Substitutions in an antibody Fv against SdhE

The target is the bacterial FAD assembly factor SdhE: MGEQMGKLRWRCRRGMKELDLLTLGYLERHYPTAPAEEQQAFADLLELQDPLLMSYMVGRETPADATTARVVGVMRTLLNEADGV

The starting antibody Fv is: VH: QVQLQQSGPRLVRPSQTLSLTCAISGDSVTSLGYAWNWIRQSPSRGLEWLGYTFYDFVWINDYAVSVKSRITVNPDTSRNQFTLQLNSVTPEDTALYYCARLNGRWALDYWGQGTLVTVSS VL: QSALTQPASVSGSPGQSITISCTGTSSDIGGNDFVSWYQQHPDKAPKVLLYYVNKRSSGVSSRFSGSKSGNTASLTISGLQAEDQADYHCSSIDSNDHSVFGGGTKLTVL

A model of the two together, with the target as the first chain:
């Protein structure tokens, strides 16, 4: 568990502060209790280049896959909470 | 800015342990988002990734299947360096060894100068 | 033995364009966009040229460009110069987060 989570956390660190906060936030708060298909969809999102991933986060694009869209929706919720700071 | 400086012996006898050191300046071995790698190069095999270590509040290691039973990559935070230990070497381990920093998963952006290690009687 | 397949050599004349291919599988090049290219002059360590398929490292000429289609990545060098004569290595990350390399391509500038 620690090694698997450590690798996922490493994949979340992309060098762009906004994306890092959202992906790490999902990993910490939602990933451990998410359904296996949502866990896989989150892992697949980490394989995207930063421009596309960012376009999903800000709502410019929405993934076609319904499971991936749900994961993005949760991450967008984290973005809205961060705006309060 | 970031520099990786290698050191270690150039000749190792079969069945012994190959030990190499990579000293880091301009960065920290504990910097988040970076993995610290060993890679070797030979005419017959080209570049071959061996393993890495990285810090994520615990140390995480991974190794190439071909050497997994014989390899250890260790950080040393007090000296800001990391080491390669390769046990039970044979002449097939003769190669030019590099250390390198992997930035995220996308780039081996800084490399050491290389150490040619010969395994021979 | 290399995980990725590159041509052993390519050649071109000054001013021309050349392309070096790098073919892998769905577990590496086909599975993500973590493709990088390294230039290596004789007796020197490799130096990163491109990462993320097509992004140039700092200070790398716009003559170097990259692309990917399916399981094949490509490095293109336009406006070929004598200093481009070197070995070129492609790399990817496999599904276990292990770096994998091509066998290398020797570029000769005629």
């Amino acid at each position: 568990m620690g090694e698997q989570m450590g690798k996922l956390r490493w994949r979340c660190r992309r060098g762009m502060k906004e994306l890092d906060l959202l992906t790490l936030g999902y990993l910490e708060r939602h990933y451990p209790t998410a359904p296996a298909e949502e866990q896989q969809a989150f892992a697949d999102l980490l394989e995207l280049q930063d421009p596309l991933l960012m376009s999903y986060m800000v709502g410019r694009e929405t993934p076609a896959d319904a499971t991936t869209a749900r994961v993005v929706g949760v991450m967008r919720t984290l973005l809205n909470e961060a705006d309060g700071v | 800015q970031v520099q990786l400086q290698q050191s270690g012996p150039r000749l190792v006898r079969p069945s012994q342990t190959l030990s190499l050191t990579c000293a880091i300046s301009g960065d920290s071995v504990t910097s988040l988002g970076y993995a610290w790698n060993w890679i070797r190069q030979s005419p017959s095999r080209g570049l071959e990734w061996l393993g890495y270590t990285f810090y994520d509040f615990v140390w995480i290691n991974d190794y190439a299947v071909s050497v997994k039973s014989r390899i250890t990559v260790n950080p040393d935070t007090s000296r800001n360096q990391f080491t390669l230990q390769l046990n039970s070497v044979t002449p097939e381990d003769t190669a030019l060894y590099y250390c390198a920093r992997l930035n995220g998963r996308w780039a081996l952006d800084y490399w050491g100068q290389g150490t040619l290690v010969t395994v021979s009687s | 033995q290399s995980a990725l397949t590159q041509p052993a050599s390519v050649s071109g004349s000054p001013g021309q364009s050349i392309t070096i291919s790098c073919t892998g599988t769905s577990s590496d090049i086909g599975g993500n966009d973590f493709v990088s290219w390294y230039q290596q002059h004789p007796d020197k360590a490799p130096k990163v040229l491109l990462y993320y398929v097509n992004k140039r490292s700092s200070g790398v000429s716009s003559r170097f460009s990259g692309s990917k289609s399916g399981n094949t990545a490509s490095l293109t060098i336009s406006g070929l110069q004598a200093e481009d004569q070197a070995d070129y290595h492609c790399s990817s990350i496999d599904s276990n987060d292990h770096s994998v390399f091509g066998g290398g391509t020797k570029l000769t500038v005629l």

Numbering is sequential along each chain. Binder residues carry a VH or VL label, and unlabelled residues belong to the target. The structures and binding effects described here are all computed, and none has been measured.

The site centres on a basic helix bearing G6, K7, R9, W10 and R11, followed by a loop with R13 and R14. A second patch contributes L46, E47 and Q49. In the starting complex, VH A35, VH F54 and VH L102 gather around W10. VH D56 forms salt bridges with R9 and R13, VH D62 with K7, VL D97 with R11, and VH R105 with E47.

Against this target, VL S95K makes for an essentially unchanged binder in the prediction. Serine and lysine alike only graze R11 from this CDR-L3 position. Small contact shifts elsewhere bring no net benefit, and the starting design stays.

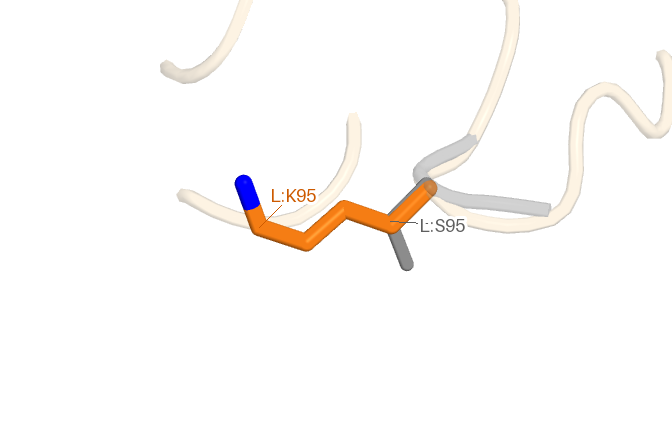
VL S95K, with the old binder laid onto the new pose; in the close-ups the old side chain is gray, the new one orange and any target residues blue. Dashes in these pictures mark polar contacts in a single prediction; the text follows the consensus of the predictions, so the two can differ.

With VH W106K, predicted engagement of the target intensifies. The CDR-H3 tryptophan rests against R14, whereas the lysine hydrogen-bonds to that residue's backbone. VH G33 also gains a backbone hydrogen bond to W10, although VH Y52 loses its W10 contact and its hydrogen bond to K7. A flexible donor may suit the target loop better than a bulky ring. This becomes the best design so far.

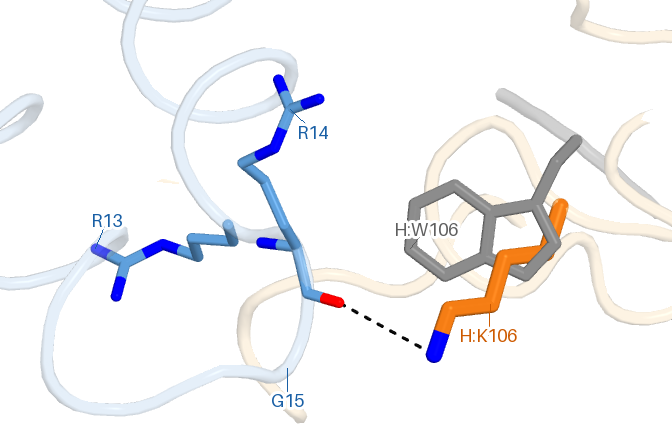
VH W106K with target residues R13, R14 and G15.

According to the prediction, adding VH D56Q makes the binder far worse at holding the target. The CDR-H2 aspartate lies against G6 and R9 and pairs with both R9 and R13. With glutamine, the complex cannot be placed reliably. The likely cause is the missing charge, since a neutral amide cannot form those salt bridges.

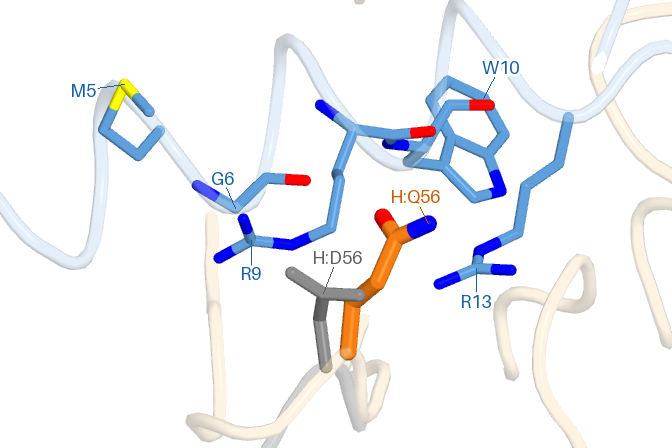
VH D56Q laid onto the earlier design's pose, with target residues M5, G6, R9, W10 and R13.

VH D56G is predicted to render the binder far less potent at binding the target. Again no dependable pose emerges. Glycine and glutamine differ greatly in size but both lack the carboxylate, which strengthens the case for charge. The aspartate stays.

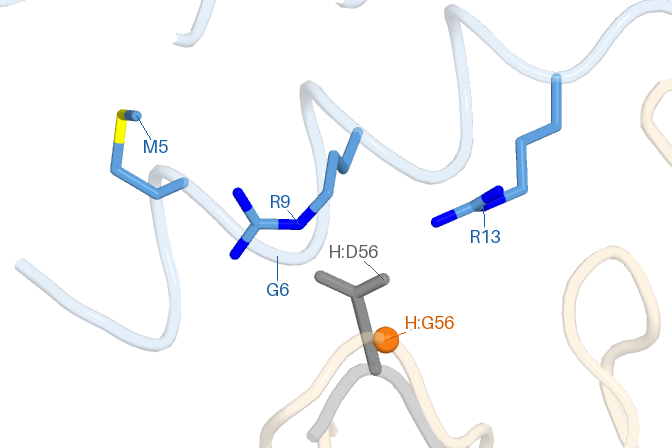
VH D56G laid onto the earlier design's pose, with target residues M5, G6, R9 and R13.

The next substitution is VH I60V, and the modelled hold on the target is tighter. In the best design so far, this CDR-H2 isoleucine touches E3 and G6. Valine keeps both and adds K7, while VH D56 gains hydrogen bonds to R9 and the W10 backbone. Trimming one carbon plausibly lets the loop settle more closely against the helix. The valine is carried forward alongside VH W106K.

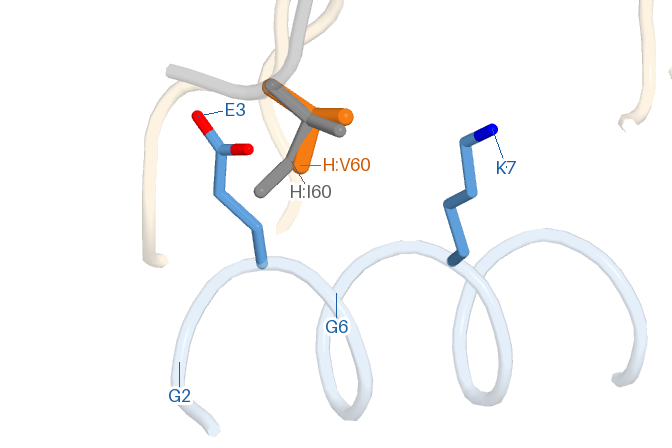
VH I60V with target residues G2, E3, G6 and K7.

VH F57Y makes for a binder with about the same predicted affinity. The CDR-H2 phenylalanine only skims R9 and R13. Tyrosine leans more fully on R9, but that seems to count for little, and the substitution is not kept.

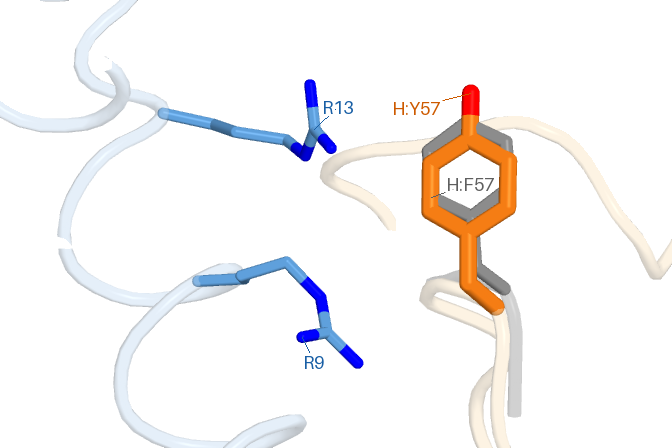
VH F57Y with target residues R9 and R13.

In the VH D56E variant, computed engagement of the target strengthens. Glutamate keeps the R13 salt bridge and the hydrogen bond from its own backbone to R9. It gives up the R9 salt bridge and the bond to the W10 backbone, but now lies against G6 and W10 as well as R9 and R13. The extra methylene appears to broaden the fit while preserving the charge that glutamine and glycine lack. With this added to VH W106K and VH I60V, we have a new best design so far.

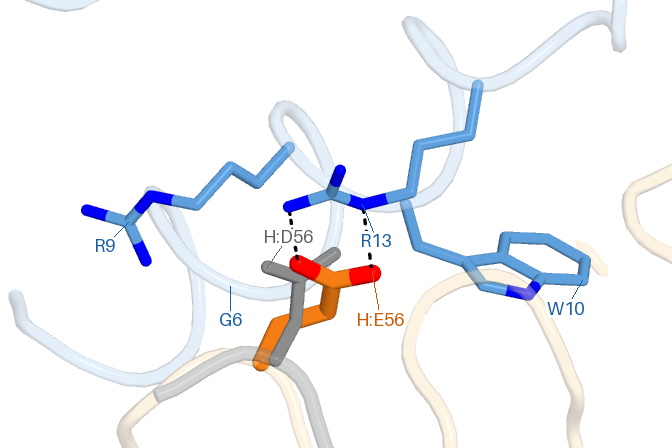
VH D56E with target residues G6, R9, W10 and R13.

By the prediction, VL N96Y leaves the binder no better or worse at holding the target. This CDR-L3 residue hydrogen-bonds to K7 through its backbone, and tyrosine does so too, which probably explains the indifference to the side chain. The asparagine stays.

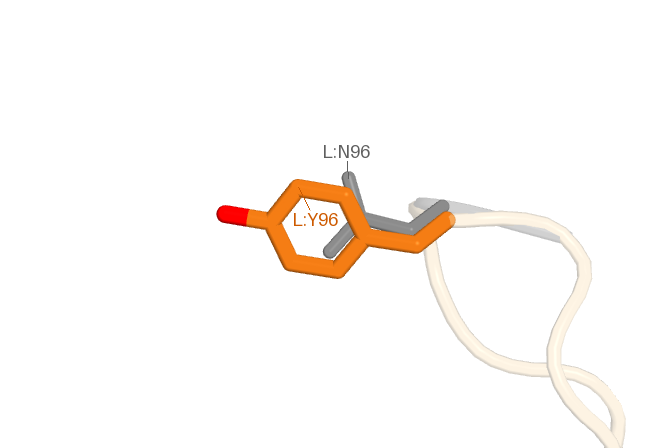
Close-up of VL N96Y, with no target residue near enough to be drawn.

VH V60Y is expected to render the binder less potent at binding the target. Tyrosine retains E3 and G6 and hydrogen-bonds to the G2 backbone, but loses valine's contact with K7. Although VH Y34 gains a backbone hydrogen bond to W10, VH E56 loses its G6 contact and its backbone bond to R9, and VL D97 loses a salt bridge to K7. As valine also outranks isoleucine, a compact side chain seems to fit best here, and it is retained.

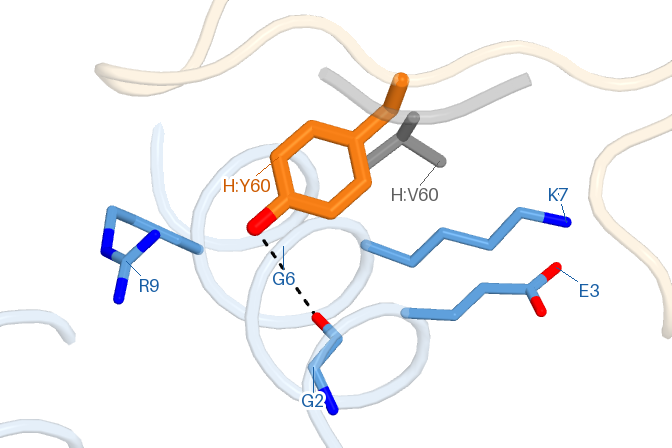
VH V60Y with target residues G2, E3, G6, K7 and R9.

With the substitution VH G104T, the predicted hold is looser. The CDR-H3 glycine sits at the fringe of W10 and R13, while threonine presses against R13 and R14. New hydrogen bonds appear elsewhere, but neighbouring VH R105 comes off W10 and VH F54 comes off G6. The added side chain may disturb packing that is worth more than the new contacts. The glycine stays.

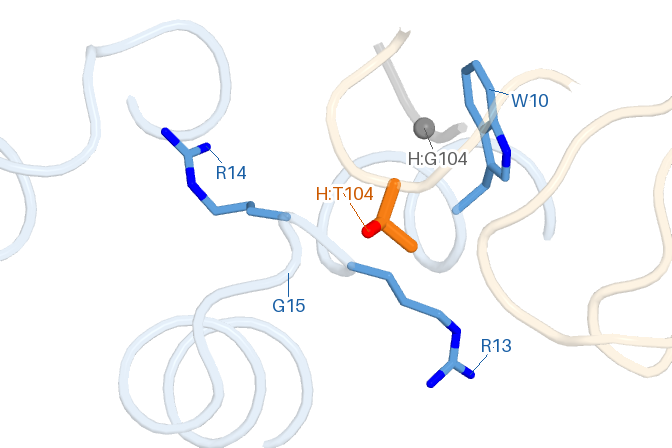
VH G104T with target residues W10, R13, R14 and G15.

VH N61K makes for a binder that is computed to be about as good as the best design so far. Both side chains scarcely reach E3 from CDR-H2, and the lysine forms no salt bridge with it. The substitution is set aside.

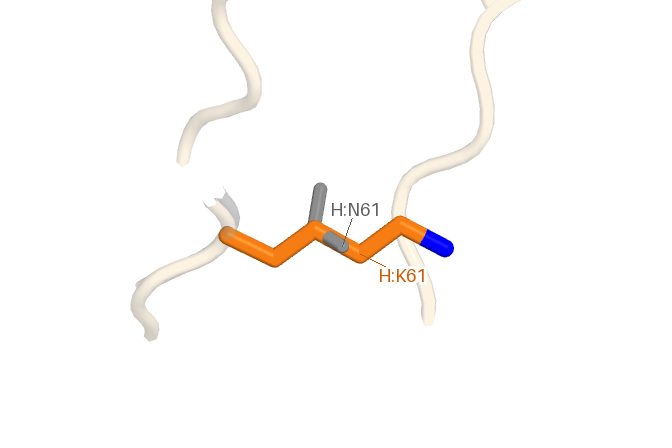
Close-up of VH N61K, with no target residue near enough to be drawn.

When VH F57Y is tried again, now beside VH E56, predicted engagement persists essentially unchanged. Either ring rests on R9, so the hydroxyl apparently adds little, and phenylalanine remains.

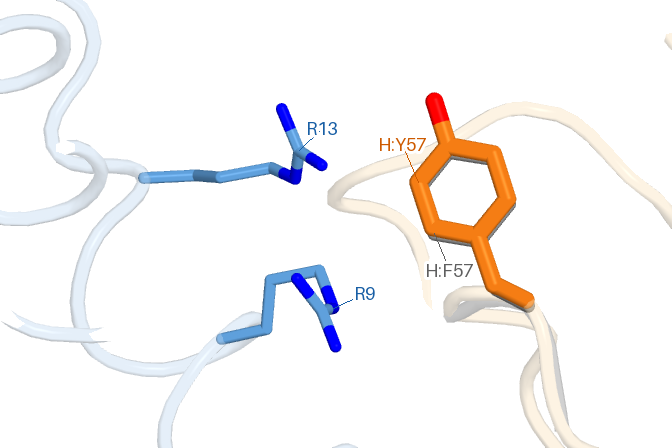
VH F57Y with target residues R9 and R13.

According to the prediction, VH V58Y makes the binder worse at holding the target. This CDR-H2 valine only brushes G2, E3 and G6, and tyrosine makes fuller contact with G2. The contacts do not explain the decline. The valine is kept.

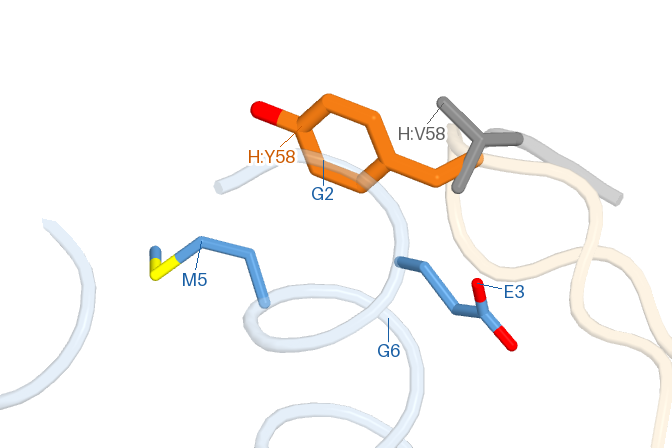
VH V58Y with target residues G2, E3, M5 and G6.

VH R105L renders the modelled binder far less potent at binding the target. The CDR-H3 arginine spans both parts of the site, lying along W10 and R11 while hydrogen-bonding to the L46 backbone and pairing with E47. Leucine touches only G15, and the pose shifts. VH K106 and VH V58 pick up contacts, while VH L32, VH G33 and VH F54 lose theirs with R13, W10 and G6, respectively. Arginine's reach and polar tip seem to outweigh any repulsion from nearby R11, and it stays.

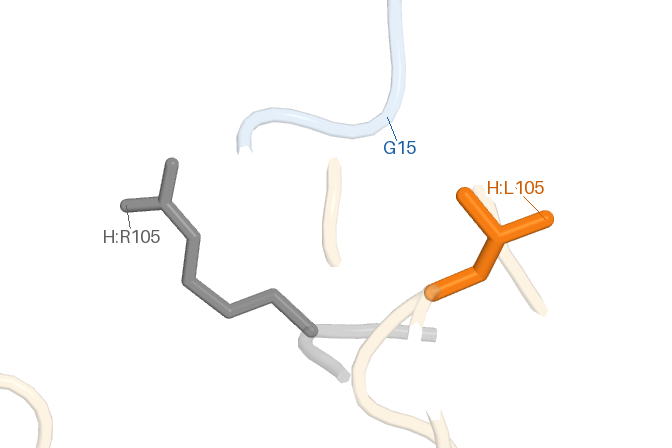
VH R105L, with the old binder laid onto the new pose and target residue G15 drawn.

The next substitution is VH E56Q, and the computed hold is far looser. Glutamate fits against G6, R9 and W10 and pairs with R13, whereas glutamine again yields no trustworthy pose. The two are nearly identical in shape, so this is the cleanest indication that the position needs a negative charge. The glutamate stays.

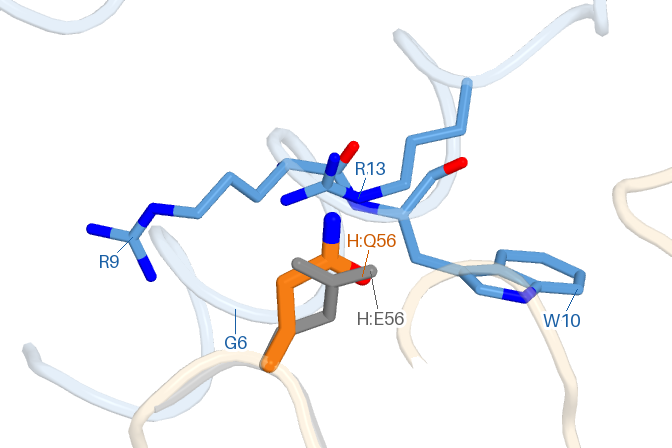
VH E56Q laid onto the earlier design's pose, with target residues G6, R9, W10 and R13.

VH L102F is predicted to make for a worse binder. Both side chains meet W10 from CDR-H3. With phenylalanine, VH Y52 regains its hydrogen bond to K7, but VH F54 loses G6 and VL D97 loses its salt bridge with K7. The larger ring perhaps nudges the helix away from its best seating, and leucine is retained.

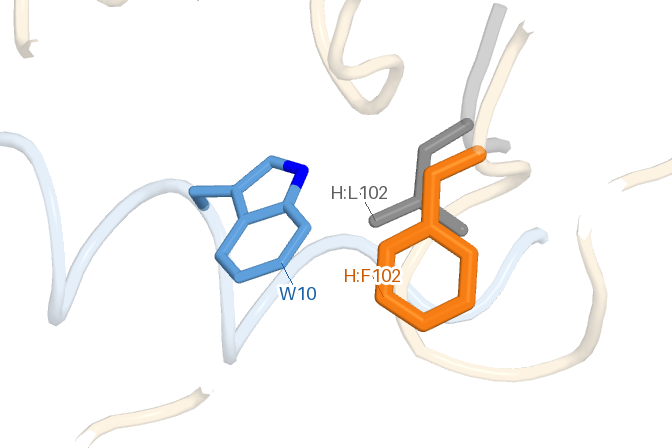
VH L102F with target residue W10.

The best design overall carries VH D56E, VH I60V and VH W106K: VH: QVQLQQSGPRLVRPSQTLSLTCAISGDSVTSLGYAWNWIRQSPSRGLEWLGYTFYEFVWVNDYAVSVKSRITVNPDTSRNQFTLQLNSVTPEDTALYYCARLNGRKALDYWGQGTLVTVSS VL: QSALTQPASVSGSPGQSITISCTGTSSDIGGNDFVSWYQQHPDKAPKVLLYYVNKRSSGVSSRFSGSKSGNTASLTISGLQAEDQADYHCSSIDSNDHSVFGGGTKLTVL

Its predicted binding ranks far above that of the start, with moderate confidence in the modelled interface.

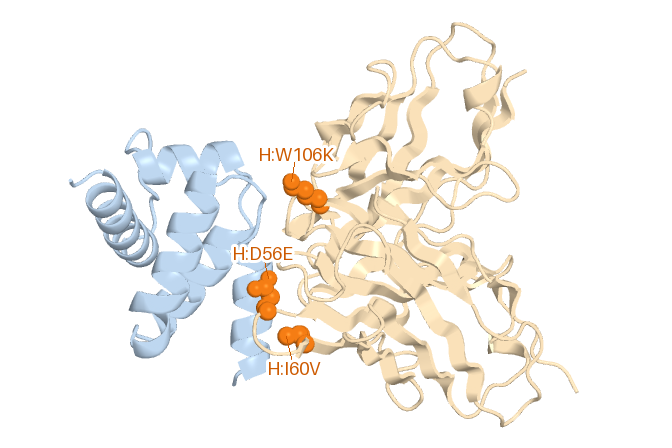
The whole final complex, with the target pale blue, the binder pale orange and the side chains that differ from the start as orange spheres.

The predictions favor, above all, two charged anchors. One is an acid at VH 56 facing R9 and R13, with glutamate preferred to aspartate. The other is arginine at VH 105, linking W10 and R11 to L46 and E47. Around them, they favor modest side chains: valine at VH 58 and VH 60, leucine at VH 102 against W10, and glycine at VH 104. Lysine is preferred to tryptophan at VH 106, although its hydrogen bond to R14 does not persist in the final model. VH F54 against the helix and the salt bridges from VH D62 and VL D97 also belong to the interface, but no variant tests them. The substitutions tried at VH 57, VH 61, VL 95 and VL 96 make little predicted difference. What the predictions discourage is neutralizing either anchor or adding bulk at VH 58, 60, 102 or 104, even when the larger side chain makes a new contact.